# Designing a minibinder against an HPA2-related acetyltransferase

The target is annotated as histone acetyltransferase HPA2 and related acetyltransferase.

Target sequence: MSTYYFVAASERFLTHTDRLEEVFQERLYNYSRAGKPIDFWLVKNPKFLQLDTFQLMISAIPSPTASIISTDEKFIEFLKLRLEFVVKGTFESKNSNSHAILTSIE

Starting binder sequence: SSFDKMMMQADVDYLQQQIEKGPGANIDAIEQQLGYLKALAEKTGSKEFMEKYEELKRRAEELKRRVEELERRQ

A model of the two together, with the target as the first chain:
């Protein structure tokens, strides 16, 4: 059982903001130099947000939605502070496979 | 998208780096990242990254066998 942290917003906002690309580029460079496995993901139209527990949270987000998901709480906290107009939350999953995050959390 | 390519390249870099470490490598992380690379390469239809995935998968399987053999001898 793993806890996942996330921010969510419209897909357009998340995929068209240069600030987020810079954040990803810098973080990936640091991971590469440290030999650290990827533990954050950008997922378009994530199905976990369709659960009843998230309906109020996403009600103000233009469709289609997207989410940045990570097991690193501090990174998600940083994104919440850095990005305007995102919402933040958590979910639990038994599936810790990154492939499953892209496909089965749908 | 530019994010998909960025993430796939980062994953390839991680896998190459870990496999080159040899017996000290984190096998569980390698298998997890191979799954991610495969899924994203299939989603994007990238023949380039699918070919990299297949090569890295082969190398990772050989590394895993070497690690298991060393663990049995200890």
């Amino acid at each position: 059982m793993s806890t996942y942290y996330f921010v969510a917003a419209s897909e357009r906002f998340l995929t068209h903001t240069d600030r987020l690309e810079e954040v990803f580029q810098e973080r990936l460079y640091n991971y590469s130099r440290a030999g650290k496995p990827i533990d954050f993901w950008l997922v378009k139209n994530p199905k976990f947000l369709q659960l009843d527990t998230f309906q109020l949270m996403i009600s103000a987000i233009p469709s289609p939605t997207a989410s940045i998901i990570s097991t690193d709480e501090k990174f998600i906290e940083f994104l919440k502070l850095r990005l305007e107009f995102v919402v933040k939350g958590t979910f639990e999953s038994k599936n810790s496979n990154s492939h499953a995050i892209l496909t089965s959390i749908e | 998208s530019s994010f998909d390519k960025m993430m796939m390249q980062a994953d390839v870099d991680y896998l190459q780096q870990q496999i080159e470490k040899g017996p000290g490598a984190n096998i569980d992380a390698i298998e997890q990242q191979l799954g991610y690379l495969k899924a994203l390469a299939e989603k994007t239809g990238s023949k380039e990254f699918m070919e990299k995935y297949e090569e890295l998968k082969r190398r990772a399987e050989e590394l895993k066998r070497r690690v298991e053999e060393l663990e049995r001898r200890q």

All structures and binding effects here are computed; nothing has been measured.

## Design 1: Phe3 to Glu, Tyr14 to Phe

Both mutations fall in the binder's first helix. Phe3 nestles among the target's Thr15, Leu20, Glu21, Phe24 and Leu42, while Tyr14 lies along the target's Gly35, Lys36 and Pro37 loop.

With these mutations, predicted binding appears greatly diminished. No reliable bound arrangement emerges. A negative charge probably suits a greasy pocket beside Glu21 poorly, though losing the tyrosine hydroxyl could also matter. We keep the starting binder.

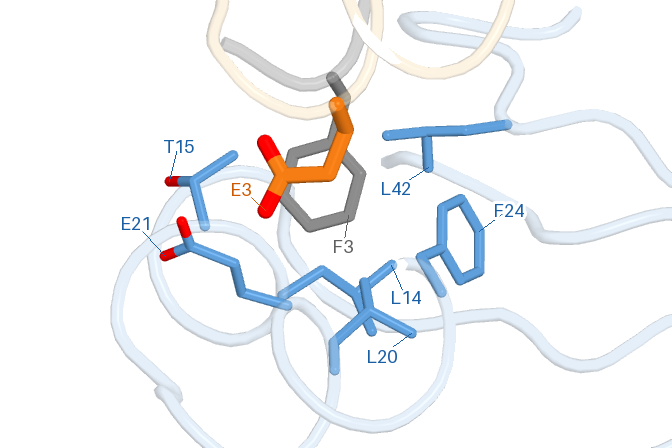
Phe3 to Glu near the target's Leu20, Glu21 and Phe24, with the old side chain gray, the new one orange and target residues blue. Dashes in these pictures mark polar contacts in a single prediction; the description keeps to bonds found in a majority of the models.

## Design 2: Tyr14 to Arg, Gln17 to Arg, Leu40 to Lys

Next to the binder's Tyr14, Gln17 hydrogen bonds to the backbone of target Ser32. Leu40, in the second helix, just grazes target Leu102.

Put simply, this trio is predicted to make the binder stick far less tightly. Again the complex cannot be placed with confidence. Three new positive charges, two near target Arg33 and Lys36, may be unwelcome. The starting binder stays.

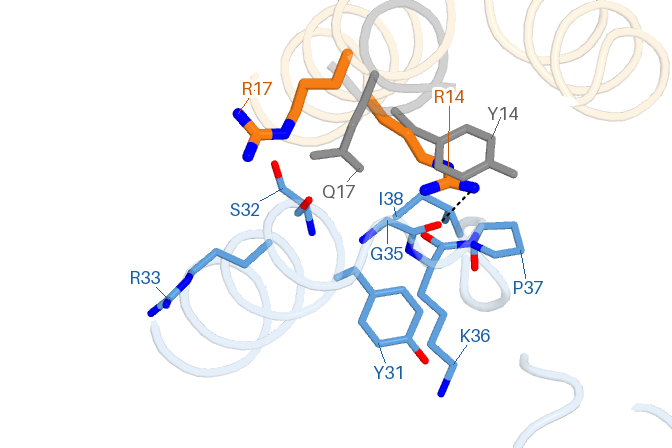
Tyr14 to Arg and Gln17 to Arg near the target's Ser32, Arg33, Lys36 and Pro37.

## Design 3: Ala10 to Phe, Tyr14 to Val, Gln18 to Phe

The binder's small Ala10 sits against target Leu28. Tyr14 covers the target loop, and Gln18 brushes that loop's Gly35.

When introduced together, these mutations severely impair predicted binding. There is no trustworthy complex to inspect. Phenylalanine may crowd Leu28, or valine may be too short to cover the loop. None of the three is kept.

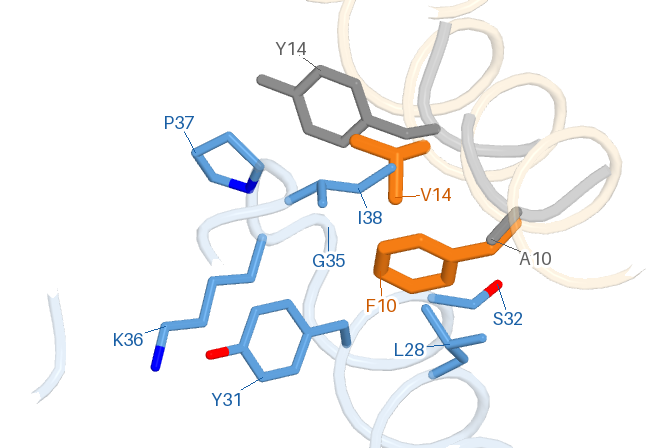
Tyr14 to Val and Ala10 to Phe near the target's Leu28, Gly35 and Pro37.

## Design 4: Gln32 to Asp

Gln32, in the binder's second helix, hydrogen bonds to the backbone of target Ser96, and its own backbone bonds to target Ser98.

In the presence of Asp32, predicted binding appears enhanced. The aspartate rests against Ser98 and hydrogen bonds to both its backbone and its side chain. Binder Gln33 switches from target Ile38 to Ser98, and binder Leu40 settles against target Leu102. A short carboxylate likely suits Ser98, which sits in a target helix and offers two hydrogen bond donors. This becomes the best design so far.

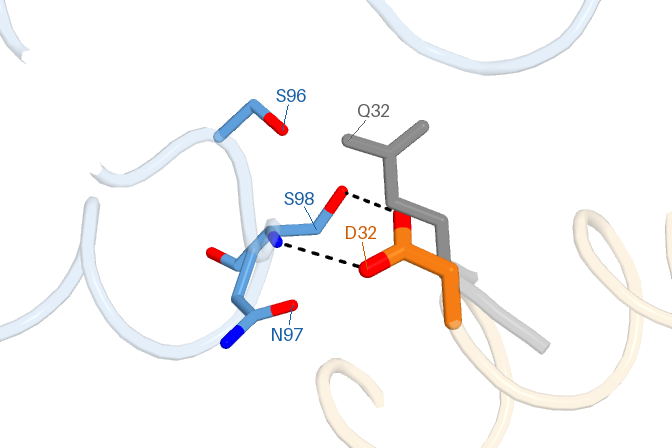
Gln32 to Asp beside the target's Ser96, Asn97 and Ser98.

## Design 5: Met50 to Leu

Met50 belongs to the binder's third helix and makes no lasting contact with the target.

Put simply, the binder is expected to stick about as tightly as before. Leucine is just as uninvolved, so this hydrophobic swap probably changes little that the target can sense. We continue with Design 4.

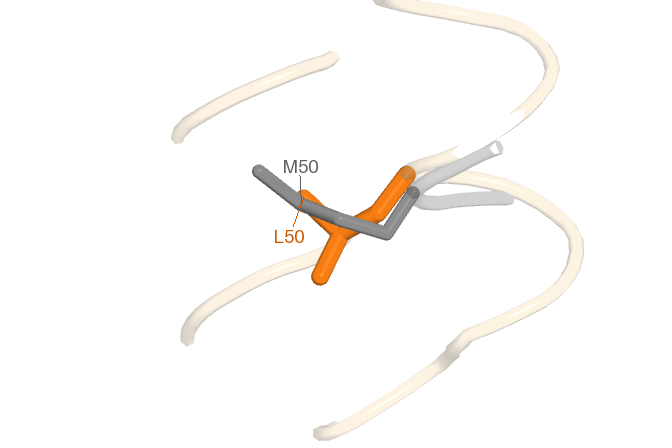
Met50 to Leu, with no target residue close enough to draw.

## Design 6: Ser2 to Ala, Asp32 to Asn, Tyr36 to Arg

The binder's Ser2 hydrogen bonds to target Glu21, and Asp32 holds target Ser98. Tyr36 leans on the target's Trp41, Ser98 and Leu102.

Introduced as a set, these mutations impair predicted binding. Ala2 loses the Glu21 bond, and Asn32 gives up the Ser98 bonds to touch target Asn97. Arg36 reaches target Ile38 and bonds to the target's Phe40 backbone, but abandons the tyrosine's three partners. Any of these losses could explain the drop, and Design 4 stands.

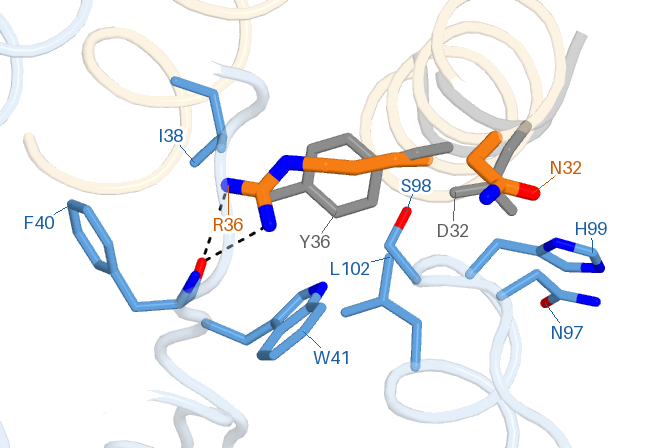
Tyr36 to Arg and Asp32 to Asn near the target's Ile38, Phe40, Trp41 and Ser98.

## Design 7: Phe3 to Met, Gly35 to Ala, Lys43 to Pro

The binder's Phe3 fills the pocket around target Leu20 and Phe24. In its second helix, Gly35 skims target His99 and Lys43 skims target Leu102.

With these three in place, predicted binding appears sharply diminished. Met3 keeps every pocket partner except Leu42, Ala35 makes only faint contact, and Pro43 makes none that lasts. Binder Tyr36 and Leu40 slip off target Ser98 and Leu102, respectively. Proline tends to distort helices, making it a plausible but unproven culprit. We stay with Design 4.

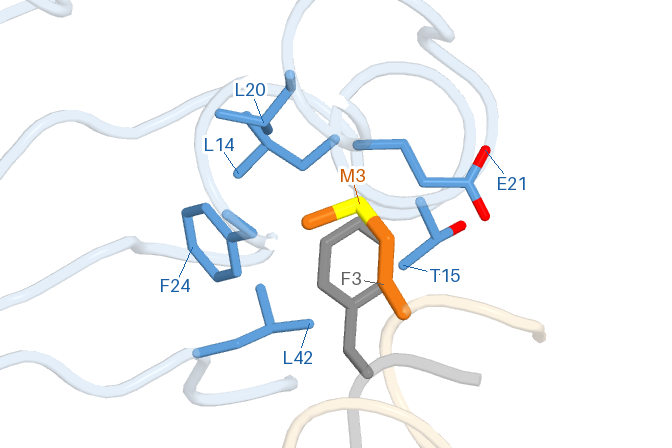
Phe3 to Met among the target's Thr15, Leu20, Phe24 and Leu42.

## Design 8: Gln17 to Arg, Gly35 to Arg, Tyr36 to Met

The binder's Gln17 bonds to the target's Ser32 backbone, Gly35 lies close to target His99, and Tyr36 rests on target Trp41, Ser98 and Leu102.

Put simply, this combination is predicted to make the binder stick less tightly. Yet Arg17 adds a bond to the Ser32 side chain, Arg35 meets His99, and Met36 keeps the tyrosine's partners while adding target Ile38. The contacts don't explain the decline, though losing a rigid ring might. Design 4 remains our base.

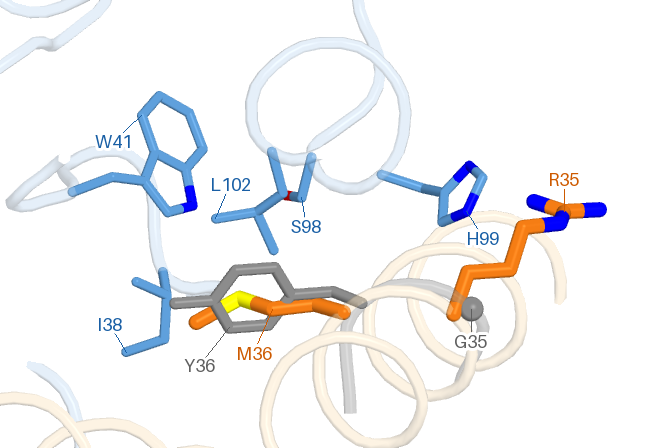
Tyr36 to Met and Gly35 to Arg near the target's Trp41, His99 and Leu102.

## Design 9: Gly35 to Glu

With no side chain, the binder's Gly35 has only a glancing contact with target His99.

When introduced into this binder, Glu35 has essentially no effect on predicted binding. It does lie against His99, but a contact at the rim of the interface is probably worth little. We leave it out.

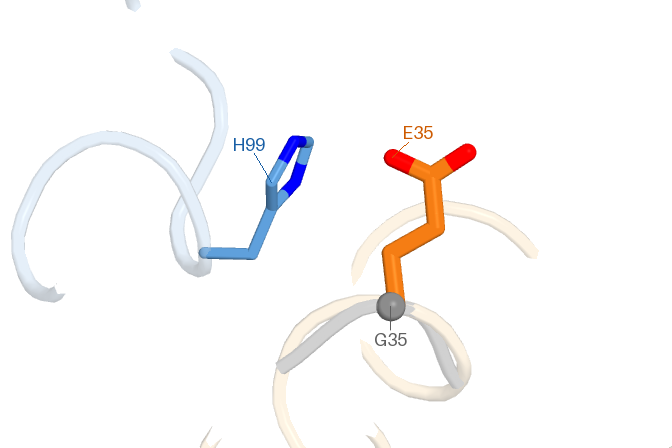
Gly35 to Glu beside the target's His99.

## Design 10: Tyr14 to Arg

This time the binder's Tyr14, which spans target Gly35, Lys36 and Pro37, changes alone.

In the presence of Arg14, predicted binding appears much diminished. Arginine touches only Gly35, and two hydrogen bonds vanish: binder Gln17 to target Ser32, and binder Gln33 to target Ser98. The tyrosine likely seats the binder on this loop in a way that a flexible, charged chain cannot. Design 4 holds.

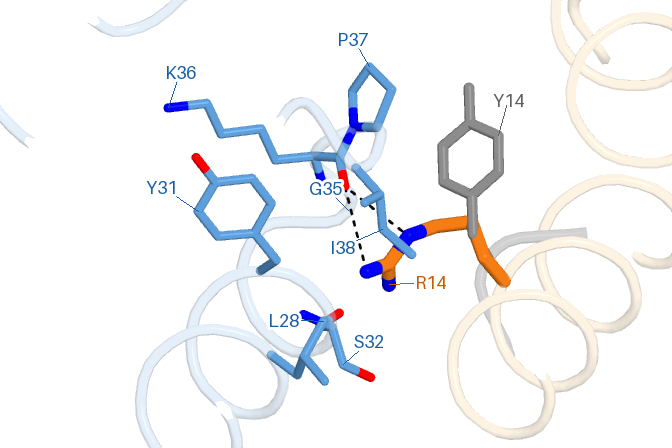
Tyr14 to Arg near the target's Gly35, Lys36 and Pro37.

## Design 11: Asp11 to Ile, Ala29 to Met

Asp11, in the binder's first helix, presses a charged group against target Ile38. Ala29, in the second, has no regular partner on the target.

Put simply, this pair is expected to make the binder stick more tightly. Ile11 gives Ile38 a hydrophobic neighbor, and Met29 reaches target Pro37. Binder Ala10 and Gln33 also close in on Ile38, although Gln33 releases target Ser98 and binder Met7 leaves target Phe24. Better burial of the loop's nonpolar residues probably helps, with the credit impossible to divide. This is now the best design so far.

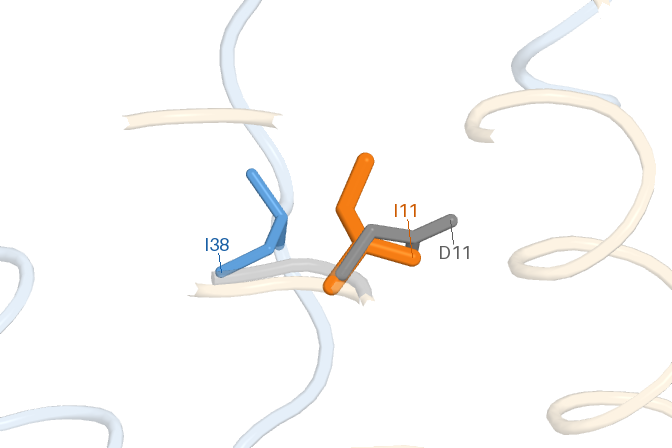
Asp11 to Ile beside the target's Ile38.

## Design 12: Phe3 to Val, Tyr36 to His

The binder's Phe3 still occupies its pocket. Tyr36 now touches target Ile38, Trp41, Ser98 and Leu102, and hydrogen bonds to the target's Phe40 backbone.

Introduced together, these mutations impair predicted binding. Val3 reaches only target Phe24. His36 forms hydrogen bonds with target Ser98 and His99 but loses Ile38 and the Phe40 bond. Either replacement may be too small for its site, so we keep Design 11.

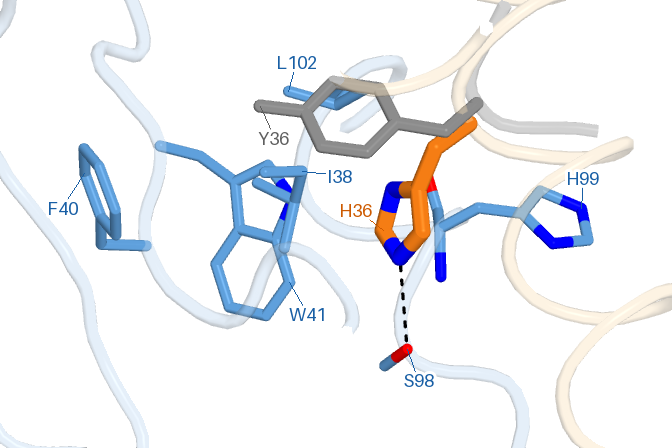
Tyr36 to His among the target's Ile38, Phe40, Trp41, Ser98 and His99.

## Design 13: Tyr36 to Leu

Here the only mutation is at the binder's Tyr36, whose ring sits by target Trp41 and whose hydroxyl can reach the target's Phe40 backbone.

With Leu36, predicted binding appears diminished. Leucine touches Ile38, Trp41, Ser98 and Leu102 on the target and adds His99, but cannot make the Phe40 bond. Arginine made that bond and its design also fell short, suggesting that the site prefers a ring and a polar tip together. Design 11 stays.

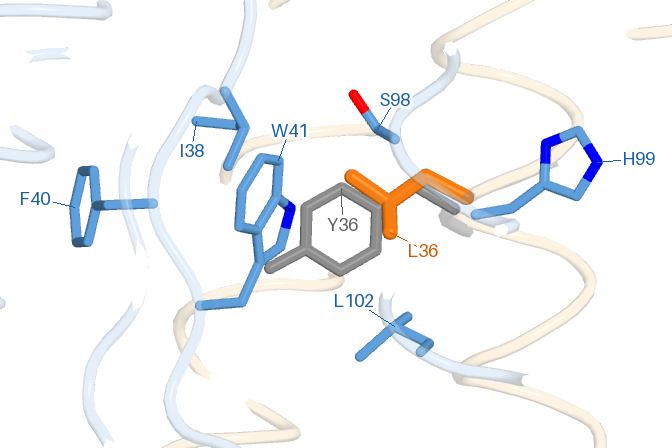
Tyr36 to Leu near the target's Phe40, Trp41 and Leu102.

## Design 14: Met6 to Ser, Asp32 to Leu, Lys43 to Gln

The binder's Met6 rests on target Gln25. Asp32 touches target Asn97 and bonds to Ser98, while Lys43 only brushes target Leu42.

Put simply, these mutations are predicted to make the binder stick much less tightly. Ser6 hydrogen bonds to Gln25, and Gln43 stays peripheral. Leu32 touches Ser98 without bonding to it, and binder Tyr36 loses target Ile38 and its Phe40 bond. Losing the aspartate anchor is a likely contributor, though not isolated here. We continue with Design 11.

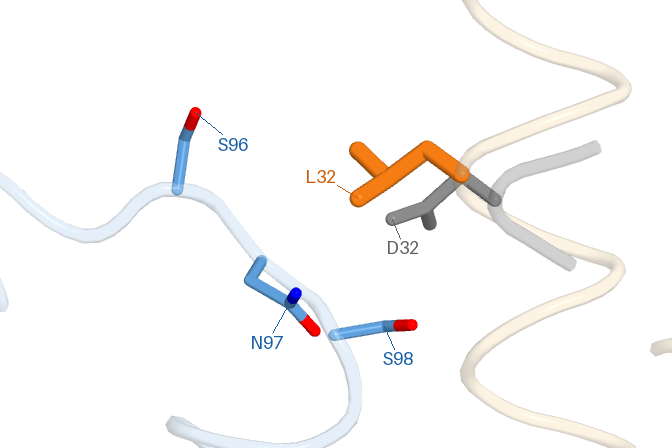
Asp32 to Leu beside the target's Ser96, Asn97 and Ser98.

## Design 15: Tyr14 to Leu, Asp32 to Asn

The binder's Tyr14 covers the target loop from Gly35 to Pro37, and Asp32 grips target Ser98.

When introduced into this binder, the pair greatly impairs predicted binding. Leu14 still meets all three loop residues, but Asn32 loses the Ser98 hydrogen bonds and nearly all contact. A neutral amide is probably a weaker acceptor than the carboxylate, and leucine may cover the loop less well than a flat ring. Neither is kept.

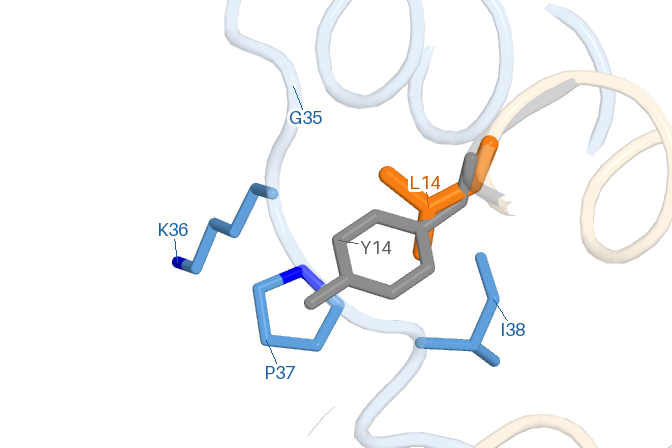
Tyr14 to Leu against the target's Gly35, Lys36 and Pro37.

## Design 16: Phe3 to Ile, Gln18 to Glu, Gly35 to Glu

The binder's Phe3 contacts target Thr15, Leu20, Glu21, Phe24 and Leu42. Its Gln18 and Gly35 only graze target Gly35 and His99, respectively.

In the presence of these mutations, predicted binding appears enhanced. Ile3 keeps Leu20, Glu21 and Phe24, while neither glutamate engages the target firmly. Elsewhere, binder Ser2 bonds to target Glu21, Met7 returns to target Phe24, and Asp13 bonds to target Ser32. Isoleucine may let the first helix settle better, or the added negative charge may complement target Arg33 and Lys36. No single mutation can claim the gain, and all three are kept.

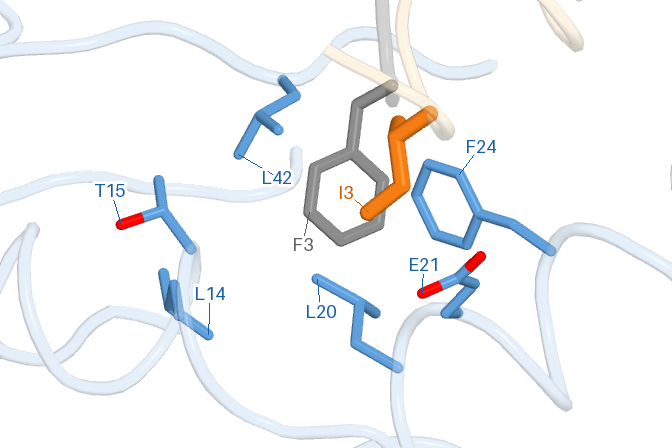
Phe3 to Ile among the target's Leu20, Glu21 and Phe24.

## The final binder

Design 16 is the best overall, with a confidently modelled interface and far better predicted binding than the start. It carries Phe3 to Ile, Asp11 to Ile, Gln18 to Glu, Ala29 to Met, Gln32 to Asp and Gly35 to Glu.

Final sequence: SSIDKMMMQAIVDYLQQEIEKGPGANIDMIEDQLEYLKALAEKTGSKEFMEKYEELKRRAEELKRRVEELERRQ

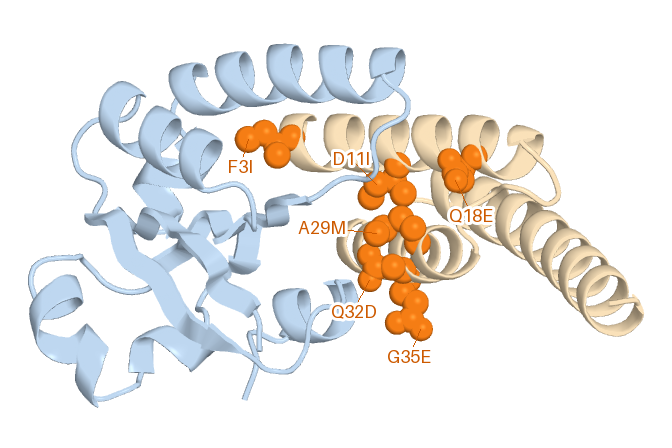
The whole final complex, with the target pale blue, the binder pale orange and side chains that differ from the start as orange spheres.

## What this target wants

Along the binder's first helix, the predictions favor a sizeable hydrophobic residue, such as Ile or Phe, at position 3 against target Leu20 and Phe24. Met7 and a small Ala10 continue that surface over target Leu28, with Ser2, Asp13 and Gln17 adding hydrogen bonds at the edges. The target's Gly35 to Ile38 loop is best served by binder Tyr14, with nonpolar Ile11 and Met29 covering Ile38 and Pro37.

On the second helix, the predictions favor Asp32 to hydrogen bond with target Ser98, and Tyr36 to lie against target Trp41 and Leu102 while bonding to the Phe40 backbone.

They argue against replacing either tyrosine or neutralizing Asp32. Glutamate at position 3, proline within the second helix and clusters of new positive charge also look risky, though these appeared only in combinations. Binder positions 35 and 50 seem tolerant, but offer little predicted gain on their own.